# Editing a nanobody against a Haloplanus ThiS family protein

An arginine projecting from a helix marked the binding site on the target, a ThiS family protein from Haloplanus. Around it lay a lysine, a glycine-proline turn and an aromatic patch that led to a further pair of arginines.

Target sequence: MDLTVYGPLRSATGEKRVSVDPAEETVAGVIDAFVDAYPRAESHLVDDDGALRPSVRVTVDGERAALDDDCPADAEVALFPAMRGGNGA

Starting nanobody sequence: QVQLVESGGGLAKPGGSLRLSCVATGTLSNINSMGWYRQAPGKDRELVAEIDFAGGTIYADSVKGRFTISRDDAKNAVYLQMSDLKSEDTAVYYCNIETITETYYRIRVLEYWGQGTRVTVSS

Every structure and binding outcome here was computed, and none was measured. Residues are numbered sequentially along each chain, without an antibody numbering scheme, and belong to the binder unless marked as the target's.

In the starting model, Glu50 and Glu98 paired with the helix arginine, target Arg10. Phe53 in CDR2 lay against target Gly7, Pro8 and Pro81 to Arg84, while CDR3 covered target Tyr6 and Phe80 and reached target Arg57 and Arg64.

## 1. Ile58Ser and Ile100Trp

Ile58Ser with Ile100Trp was predicted to reduce affinity relative to the starting design. Ile58 in CDR2 had rested on target Gly14, and Ile100 in CDR3 on target Tyr6 and Phe80. The variant could not be placed reliably, so lost nonpolar contact and crowding by tryptophan were only possible explanations. Neither edit was kept.

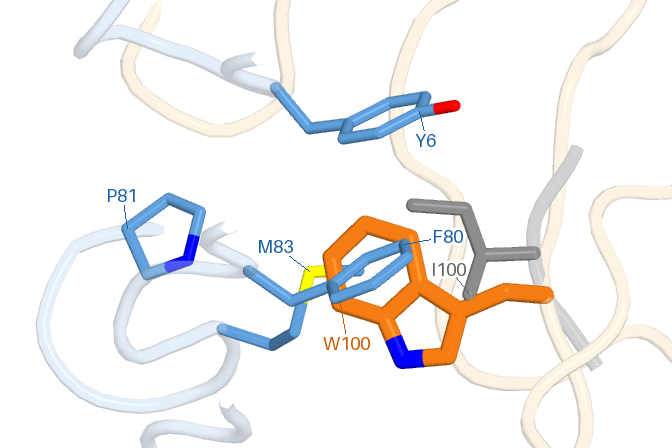
Ile100Trp beside target Tyr6, Phe80, Pro81 and Met83, with the old side chain gray, the new one orange and target residues blue. Each close-up shows one of several predicted models, with close polar atoms joined by dashes; the text goes by what most predictions agree on, which may be fewer bonds.

## 2. Glu50Asp, Ala54Tyr, Ile107Gln and Val109Met

Glu50Asp, Ala54Tyr, Ile107Gln and Val109Met left the predicted hold on the target far looser and were dropped. Glu50 had paired with target Arg10 and Lys16, and Ala54 had touched target Pro8. Ile107 and Val109 had shared target Phe80. A polar glutamine may have suited that aromatic surface poorly, but no dependable structure emerged to separate the edits.

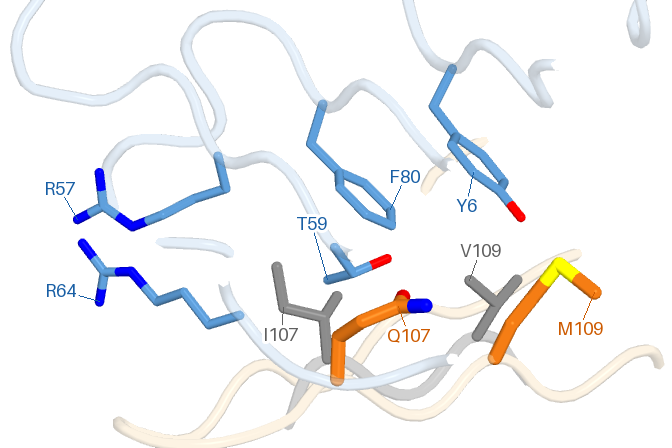
Ile107Gln and Val109Met with target Tyr6, Arg57, Thr59, Arg64 and Phe80.

## 3. Thr27Tyr

With Thr27Tyr, the binder was expected to bind much as before. Neither side chain at this CDR1 position made lasting contact with the target, which probably explained why an added ring mattered so little. The starting design remained the best design so far.

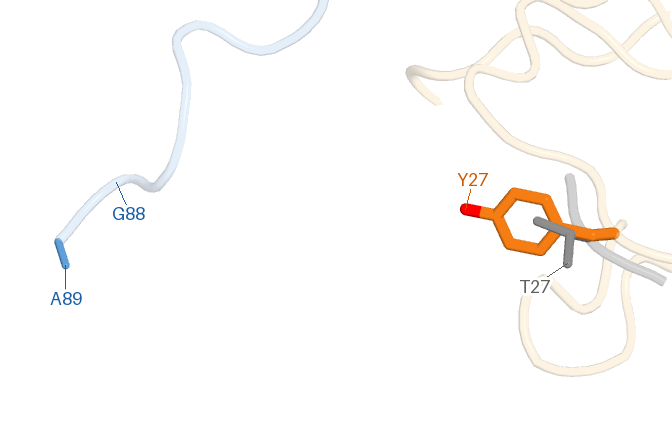
Thr27Tyr with target Gly88 and Ala89.

## 4. Ser33Asn and Thr57Asp

For Ser33Asn with Thr57Asp, the computed binding verdict was neutral. Ser33 in CDR1 had only grazed target Arg10, whereas asparagine lay against it and hydrogen-bonded to the backbone of target Gly7. Position 57 stayed at the fringe of target Ser11. Losses elsewhere, including the bond from framework Tyr37 to target Lys16, may have offset the gains. The pair was not retained.

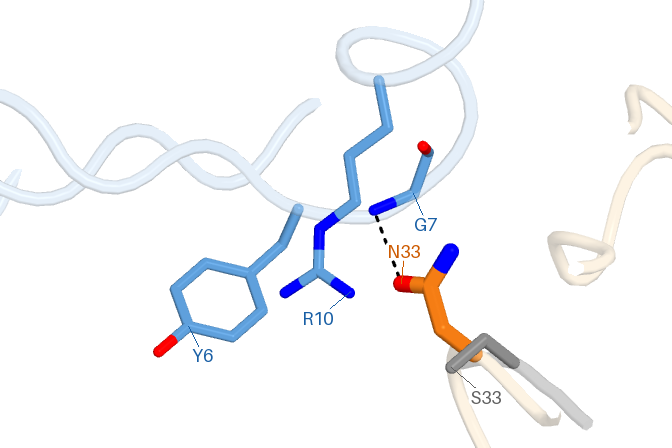
Ser33Asn with target Tyr6, Gly7 and Arg10.

## 5. Phe53Trp, Ile100Val, Arg106Thr and Val109Phe

The prediction for Phe53Trp, Ile100Val, Arg106Thr and Val109Phe was reduced affinity. Phe53 had fitted between target Pro8 and the loop around target Met83, Ile100 and Val109 had covered target Tyr6 and Phe80, and Arg106 had skimmed target Arg64. Resizing several nonpolar side chains at once may have spoiled the fit, although the new arrangement was uncertain. The variant was set aside.

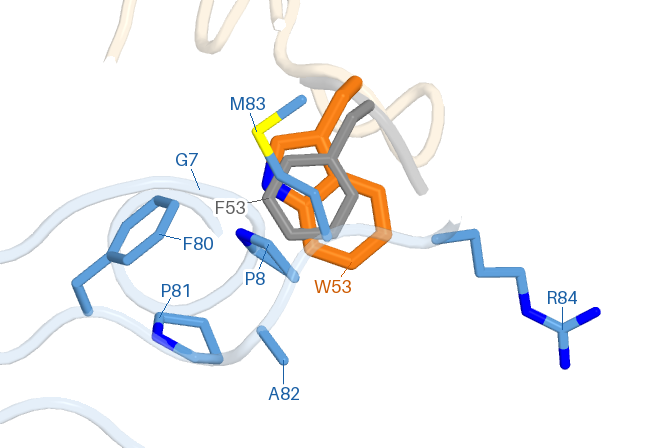
Phe53Trp with target Gly7, Pro8 and Phe80 to Arg84.

## 6. Asn30His

Asn30His left the modelled hold about as it was. Asn30 in CDR1 had brushed target Met83 and Gly86, while histidine settled against target Met83 and hydrogen-bonded to target Asn87. Contacts near a chain end may be worth little because such tails are often mobile. The edit was not carried forward.

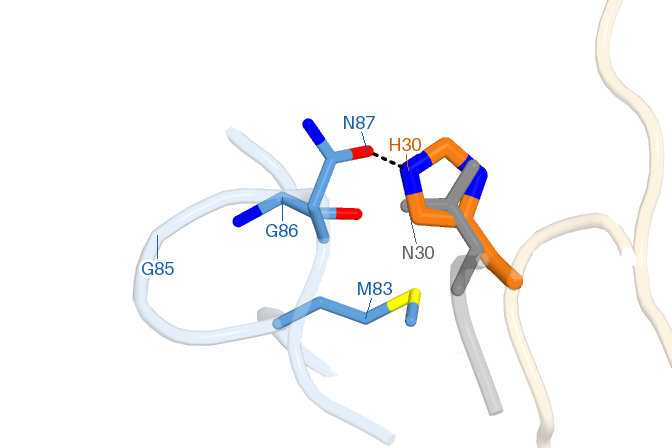
Asn30His with target Met83, Gly85, Gly86 and Asn87.

## 7. Ser33Arg, Glu50Tyr, Tyr105His and Arg106Phe

With Ser33Arg, Glu50Tyr, Tyr105His and Arg106Phe, the binder was predicted to bind far less avidly. The first two edits put a positive charge near target Arg10 and removed an acid that had paired with it, making repulsion a plausible cause. The others lay beside target Arg64. No trustworthy complex was obtained, and the starting design stood.

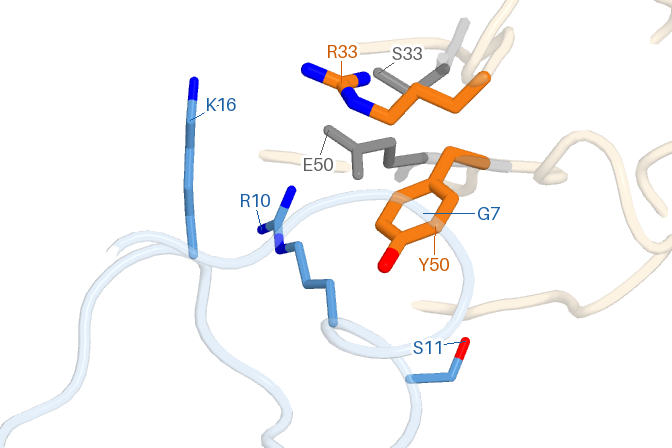
Glu50Tyr and Ser33Arg with target Gly7, Arg10, Ser11 and Lys16.

## 8. Tyr105His and Leu110Thr

For Tyr105His with Leu110Thr, the predicted binding verdict was favorable, and this variant became the best design so far. Position 105 in CDR3 kept its backbone-to-backbone hydrogen bond with target Arg64, an interaction that needs no particular side chain. Position 110 had no stable target contact before or after. The contacts did not explain the gain.

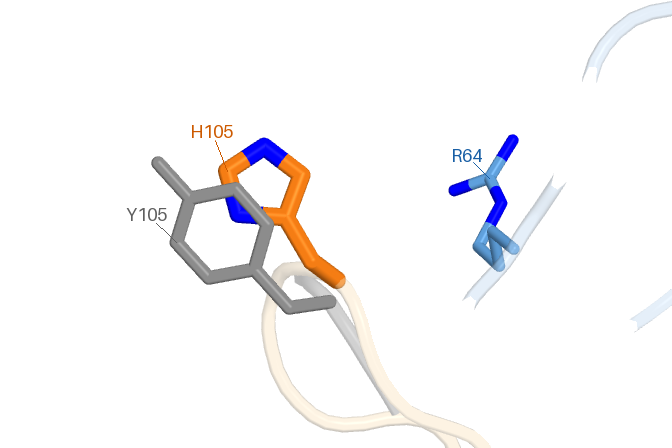
Tyr105His with target Arg64.

## 9. Glu50Asn, Glu102Asp, Arg106Thr and Ile107Val

Glu50Asn, Glu102Asp, Arg106Thr and Ile107Val were together predicted to enhance affinity, and all were carried forward. In CDR3, the shorter Asp102 kept the salt bridge to target Arg57, and Val107 still covered target Arg57, Thr59 and Phe80, though both let go of target Arg64. Thr106 replaced a salt bridge to target Glu63 with a hydrogen bond to the backbone of target Gly62.

Asn50 gave up the salt bridges to target Arg10 and Lys16. Meanwhile, Tyr37 and Ile58 engaged target Arg10, and the Gly56 backbone bonded to target Ser11. Smaller side chains may have allowed closer seating, but no single edit could be credited.

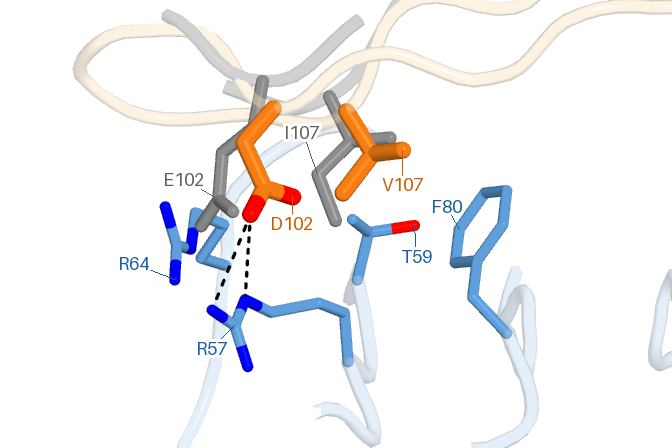
Ile107Val and Glu102Asp with target Arg57, Thr59, Arg64 and Phe80.

## 10. Phe53Tyr and Thr106Gly

Phe53Tyr and Thr106Gly left the predicted hold essentially unchanged from the best design so far. Tyrosine preserved most of the ring's packing but lost target Met83. Gly106 exchanged the bond to target Gly62 for a backbone bond to target Arg64, perhaps an even trade. Neither edit was adopted.

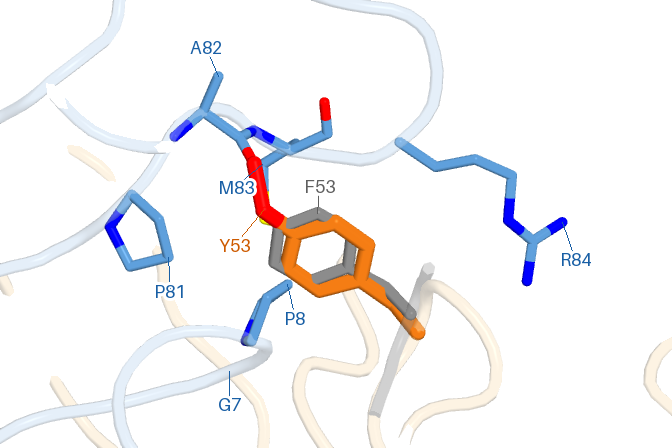
Phe53Tyr with target Gly7, Pro8 and Pro81 to Arg84.

## 11. Phe53Tyr and Ile58Leu

With Phe53Tyr and Ile58Leu, the binder was expected to bind about as avidly as before. Tyr53 gained a hydrogen bond to the backbone of target Ala82 but left target Pro81. Leu58 kept target Gly14 while losing target Arg10 and Ser11. The new bond may have balanced the thinner packing, and the variant was not taken further.

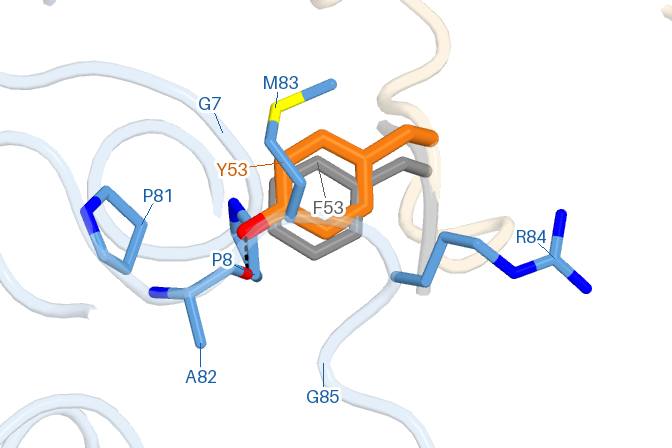
Phe53Tyr with target Gly7, Pro8 and Pro81 to Gly85.

## 12. Asp52Thr, Gly56Leu, Thr57Ala and Ile58Ala

For Asp52Thr, Gly56Leu, Thr57Ala and Ile58Ala, the computed binding verdict was strongly unfavorable. This CDR2 stretch had cradled the target helix, with Asp52 and the Gly56 backbone bonding to target Ser11 and Ile58 lying across target Arg10, Ser11 and Gly14. The edits probably disrupted that fit, though the variant's position could not be established. All were discarded.

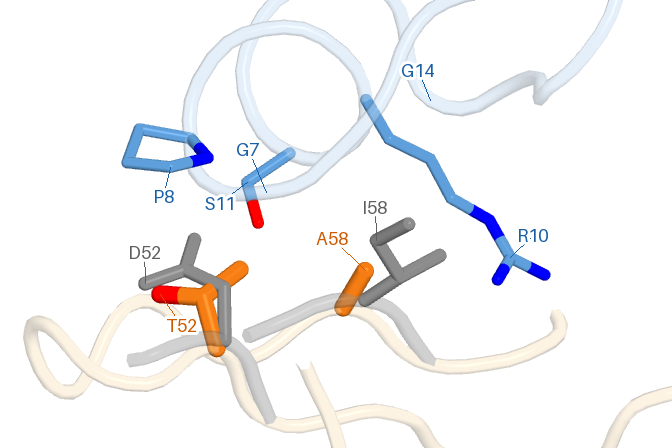
Ile58Ala and Asp52Thr, laid onto the earlier design's pose, with target Gly7, Pro8, Arg10, Ser11 and Gly14.

## 13. Gly56Phe

Gly56Phe was predicted to reduce affinity sharply and was rejected. Glycine had brought its backbone within bonding distance of target Ser11, and with phenylalanine no reliable binding arrangement remained. Glycine permits close approaches and backbone angles that other residues resist, and either property may have mattered here. The result suggested that Gly56Leu contributed to the loss in variant 12.

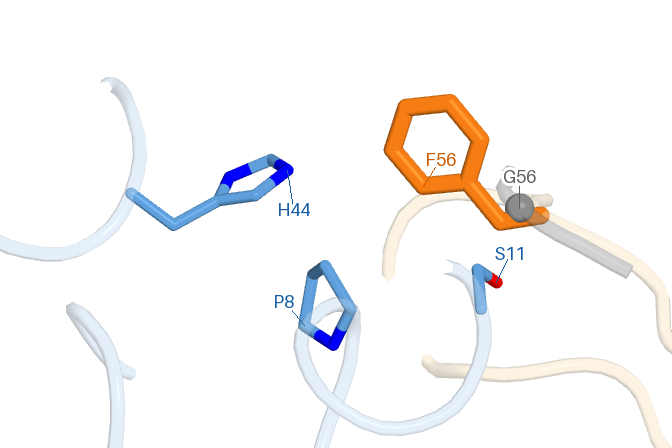
Gly56Phe with target Pro8, Ser11 and His44.

## 14. Ser33Asn and Thr103Asn

Ser33Asn and Thr103Asn left the modelled hold looser and were not kept. Asn33 only brushed target Gly7 and Arg10, without the hydrogen bond it had made in variant 4. Asn103 retained the backbone bond to target Arg64, but Thr106 lost its bond to target Gly62. A shift in CDR3 was one possible cause, although neither edit was isolated.

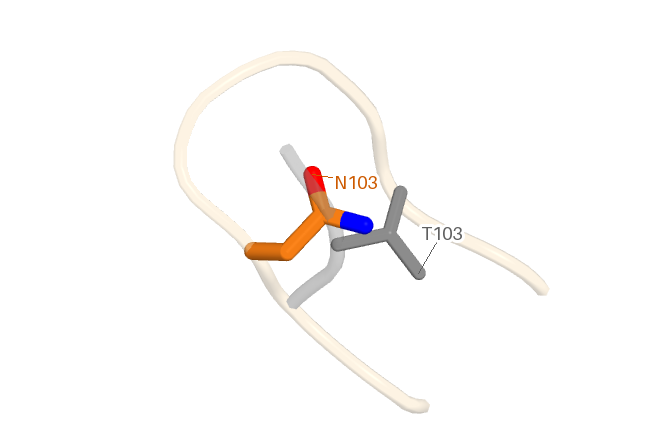
Thr103Asn, with no target residue close enough to be drawn.

## 15. Asn32Asp

With Asn32Asp, the binder was predicted to bind more avidly, giving a new best design so far. This CDR1 residue kept its hydrogen bond to the backbone of target Gly7 and now also leaned on target Tyr6, which Glu98 ceased to touch. Thr106 added a backbone bond to target Arg64. Aspartate has nearly the shape of asparagine, so its negative charge may have suited the basic site, even without a salt bridge of its own.

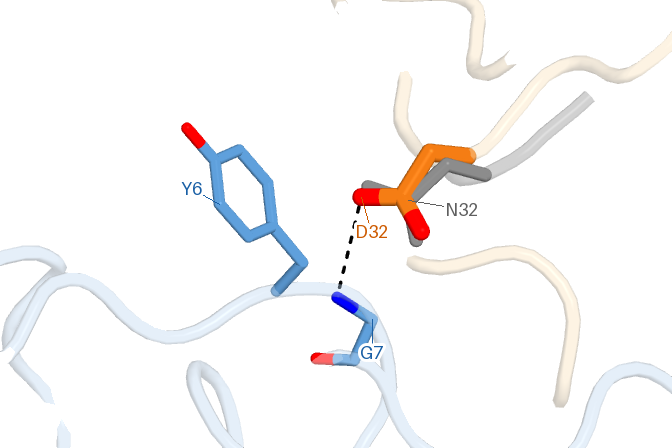
Asn32Asp with target Tyr6 and Gly7.

## 16. Asp32Asn, Phe53Tyr, Thr103Gly and Tyr104Gly

For Asp32Asn, Phe53Tyr, Thr103Gly and Tyr104Gly, the predicted binding verdict was unfavorable. Asn32 lost contact with target Tyr6, while Tyr53 again bonded to target Ala82. Gly104 gained a backbone bond to target Arg64, but positions 103 and 106 lost their hydrogen bonds to the target. Reversing the previous edit probably hurt, and adjacent glycines may have slackened CDR3. The best design so far was unchanged.

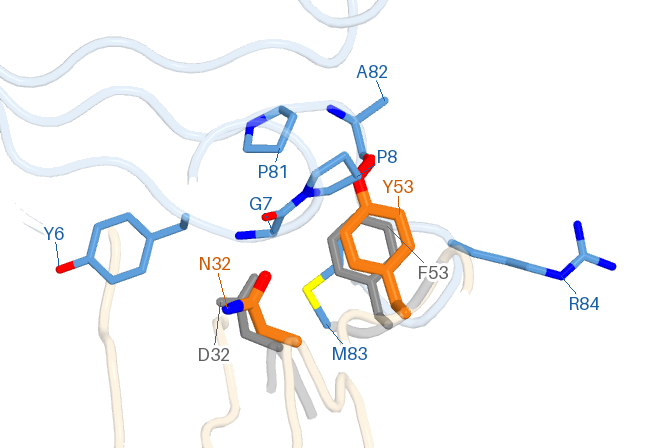
Phe53Tyr and Asp32Asn with target Tyr6, Gly7, Pro8 and Pro81 to Arg84.

## 17. Asn50Val, Asp52Glu, Ala54Tyr and Thr106Ser

The prediction for Asn50Val, Asp52Glu, Ala54Tyr and Thr106Ser was a large loss of affinity. Glu52 formed a salt bridge with target Arg10 but abandoned target Gly7, Pro8 and Ser11. Tyr54 engaged target Pro8 and Ala82, while Phe53 lost target Gly7, Pro8 and Pro81. Val50 and Ser106 made only glancing contacts. The larger CDR2 side chains may have displaced Phe53, and none of the edits was retained.

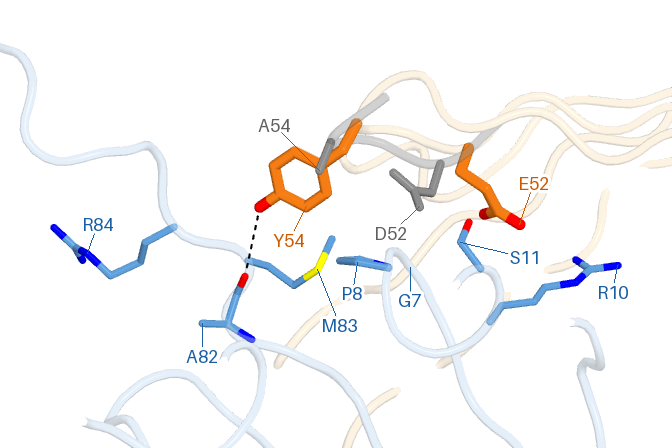
Asp52Glu and Ala54Tyr with target Gly7, Pro8, Arg10, Ser11 and Ala82 to Arg84.

## 18. Asp32Leu, Gly56Arg, Asp102Met and Thr103Leu

Asp32Leu, Gly56Arg, Asp102Met and Thr103Leu left the predicted hold far looser and were dropped. Asp32 had bonded to target Gly7, Asp102 had paired with target Arg57 and Arg64, and the Thr103 backbone had bonded to the latter. No credible pose emerged. Losing acids beside a basic surface and adding bulk at position 56 were both likely contributors.

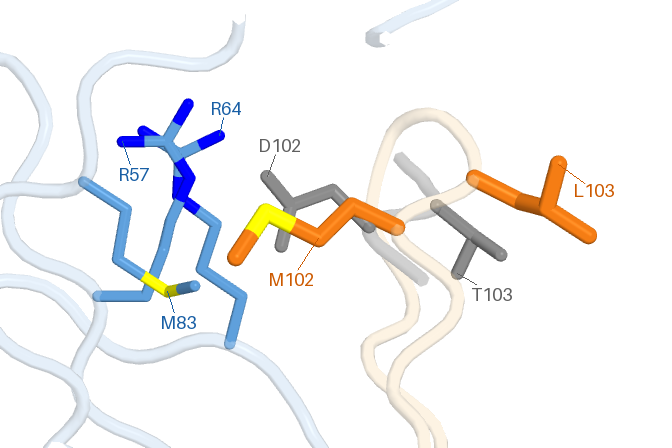
Asp102Met and Thr103Leu with target Arg57, Arg64 and Met83.

## The final design

Variant 15 was the overall best, with a confidently modelled interface and far better predicted binding than the start. It carried Asn32Asp, Glu50Asn, Glu102Asp, Tyr105His, Arg106Thr, Ile107Val and Leu110Thr.

Final sequence: QVQLVESGGGLAKPGGSLRLSCVATGTLSNIDSMGWYRQAPGKDRELVANIDFAGGTIYADSVKGRFTISRDDAKNAVYLQMSDLKSEDTAVYYCNIETITDTYHTVRVTEYWGQGTRVTVSS

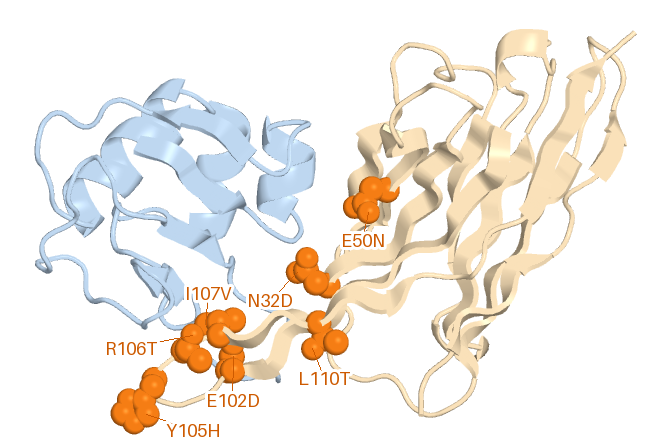
The whole final complex, with the target pale blue, the binder pale orange and side chains that differ from the start as orange spheres.

## What this target wants from a binder

The predictions favored a compact CDR2 against the target helix: Gly56 and the short Asp52 bonding to target Ser11, with Asn50, Ile58 and framework Tyr37 around target Arg10. Position 53 supplied an aromatic ring between target Pro8 and Met83, and tyrosine appeared tolerable in place of phenylalanine.

In CDR3, they favored aliphatic Ile100, Val107 and Val109 over the patch formed by target Tyr6 and Phe80, and a loop shape that let the backbone at positions 103, 105 and 106 bond to target Arg64. Acids met the basic residues, with Asp102 at target Arg57 and Arg64, and Glu98 and Glu111 at target Lys16, although the acid at position 50 was dispensable. Aspartate at position 32 was the only gain traced to a single edit.

The predictions argued most directly against bulk at position 56. On the weaker evidence of combined edits, they also disfavored new arginines near the target helix, larger side chains at positions 52, 54 and 109, and replacement of Ile100 or Thr103. Extra contacts with the target's tail brought no predicted benefit.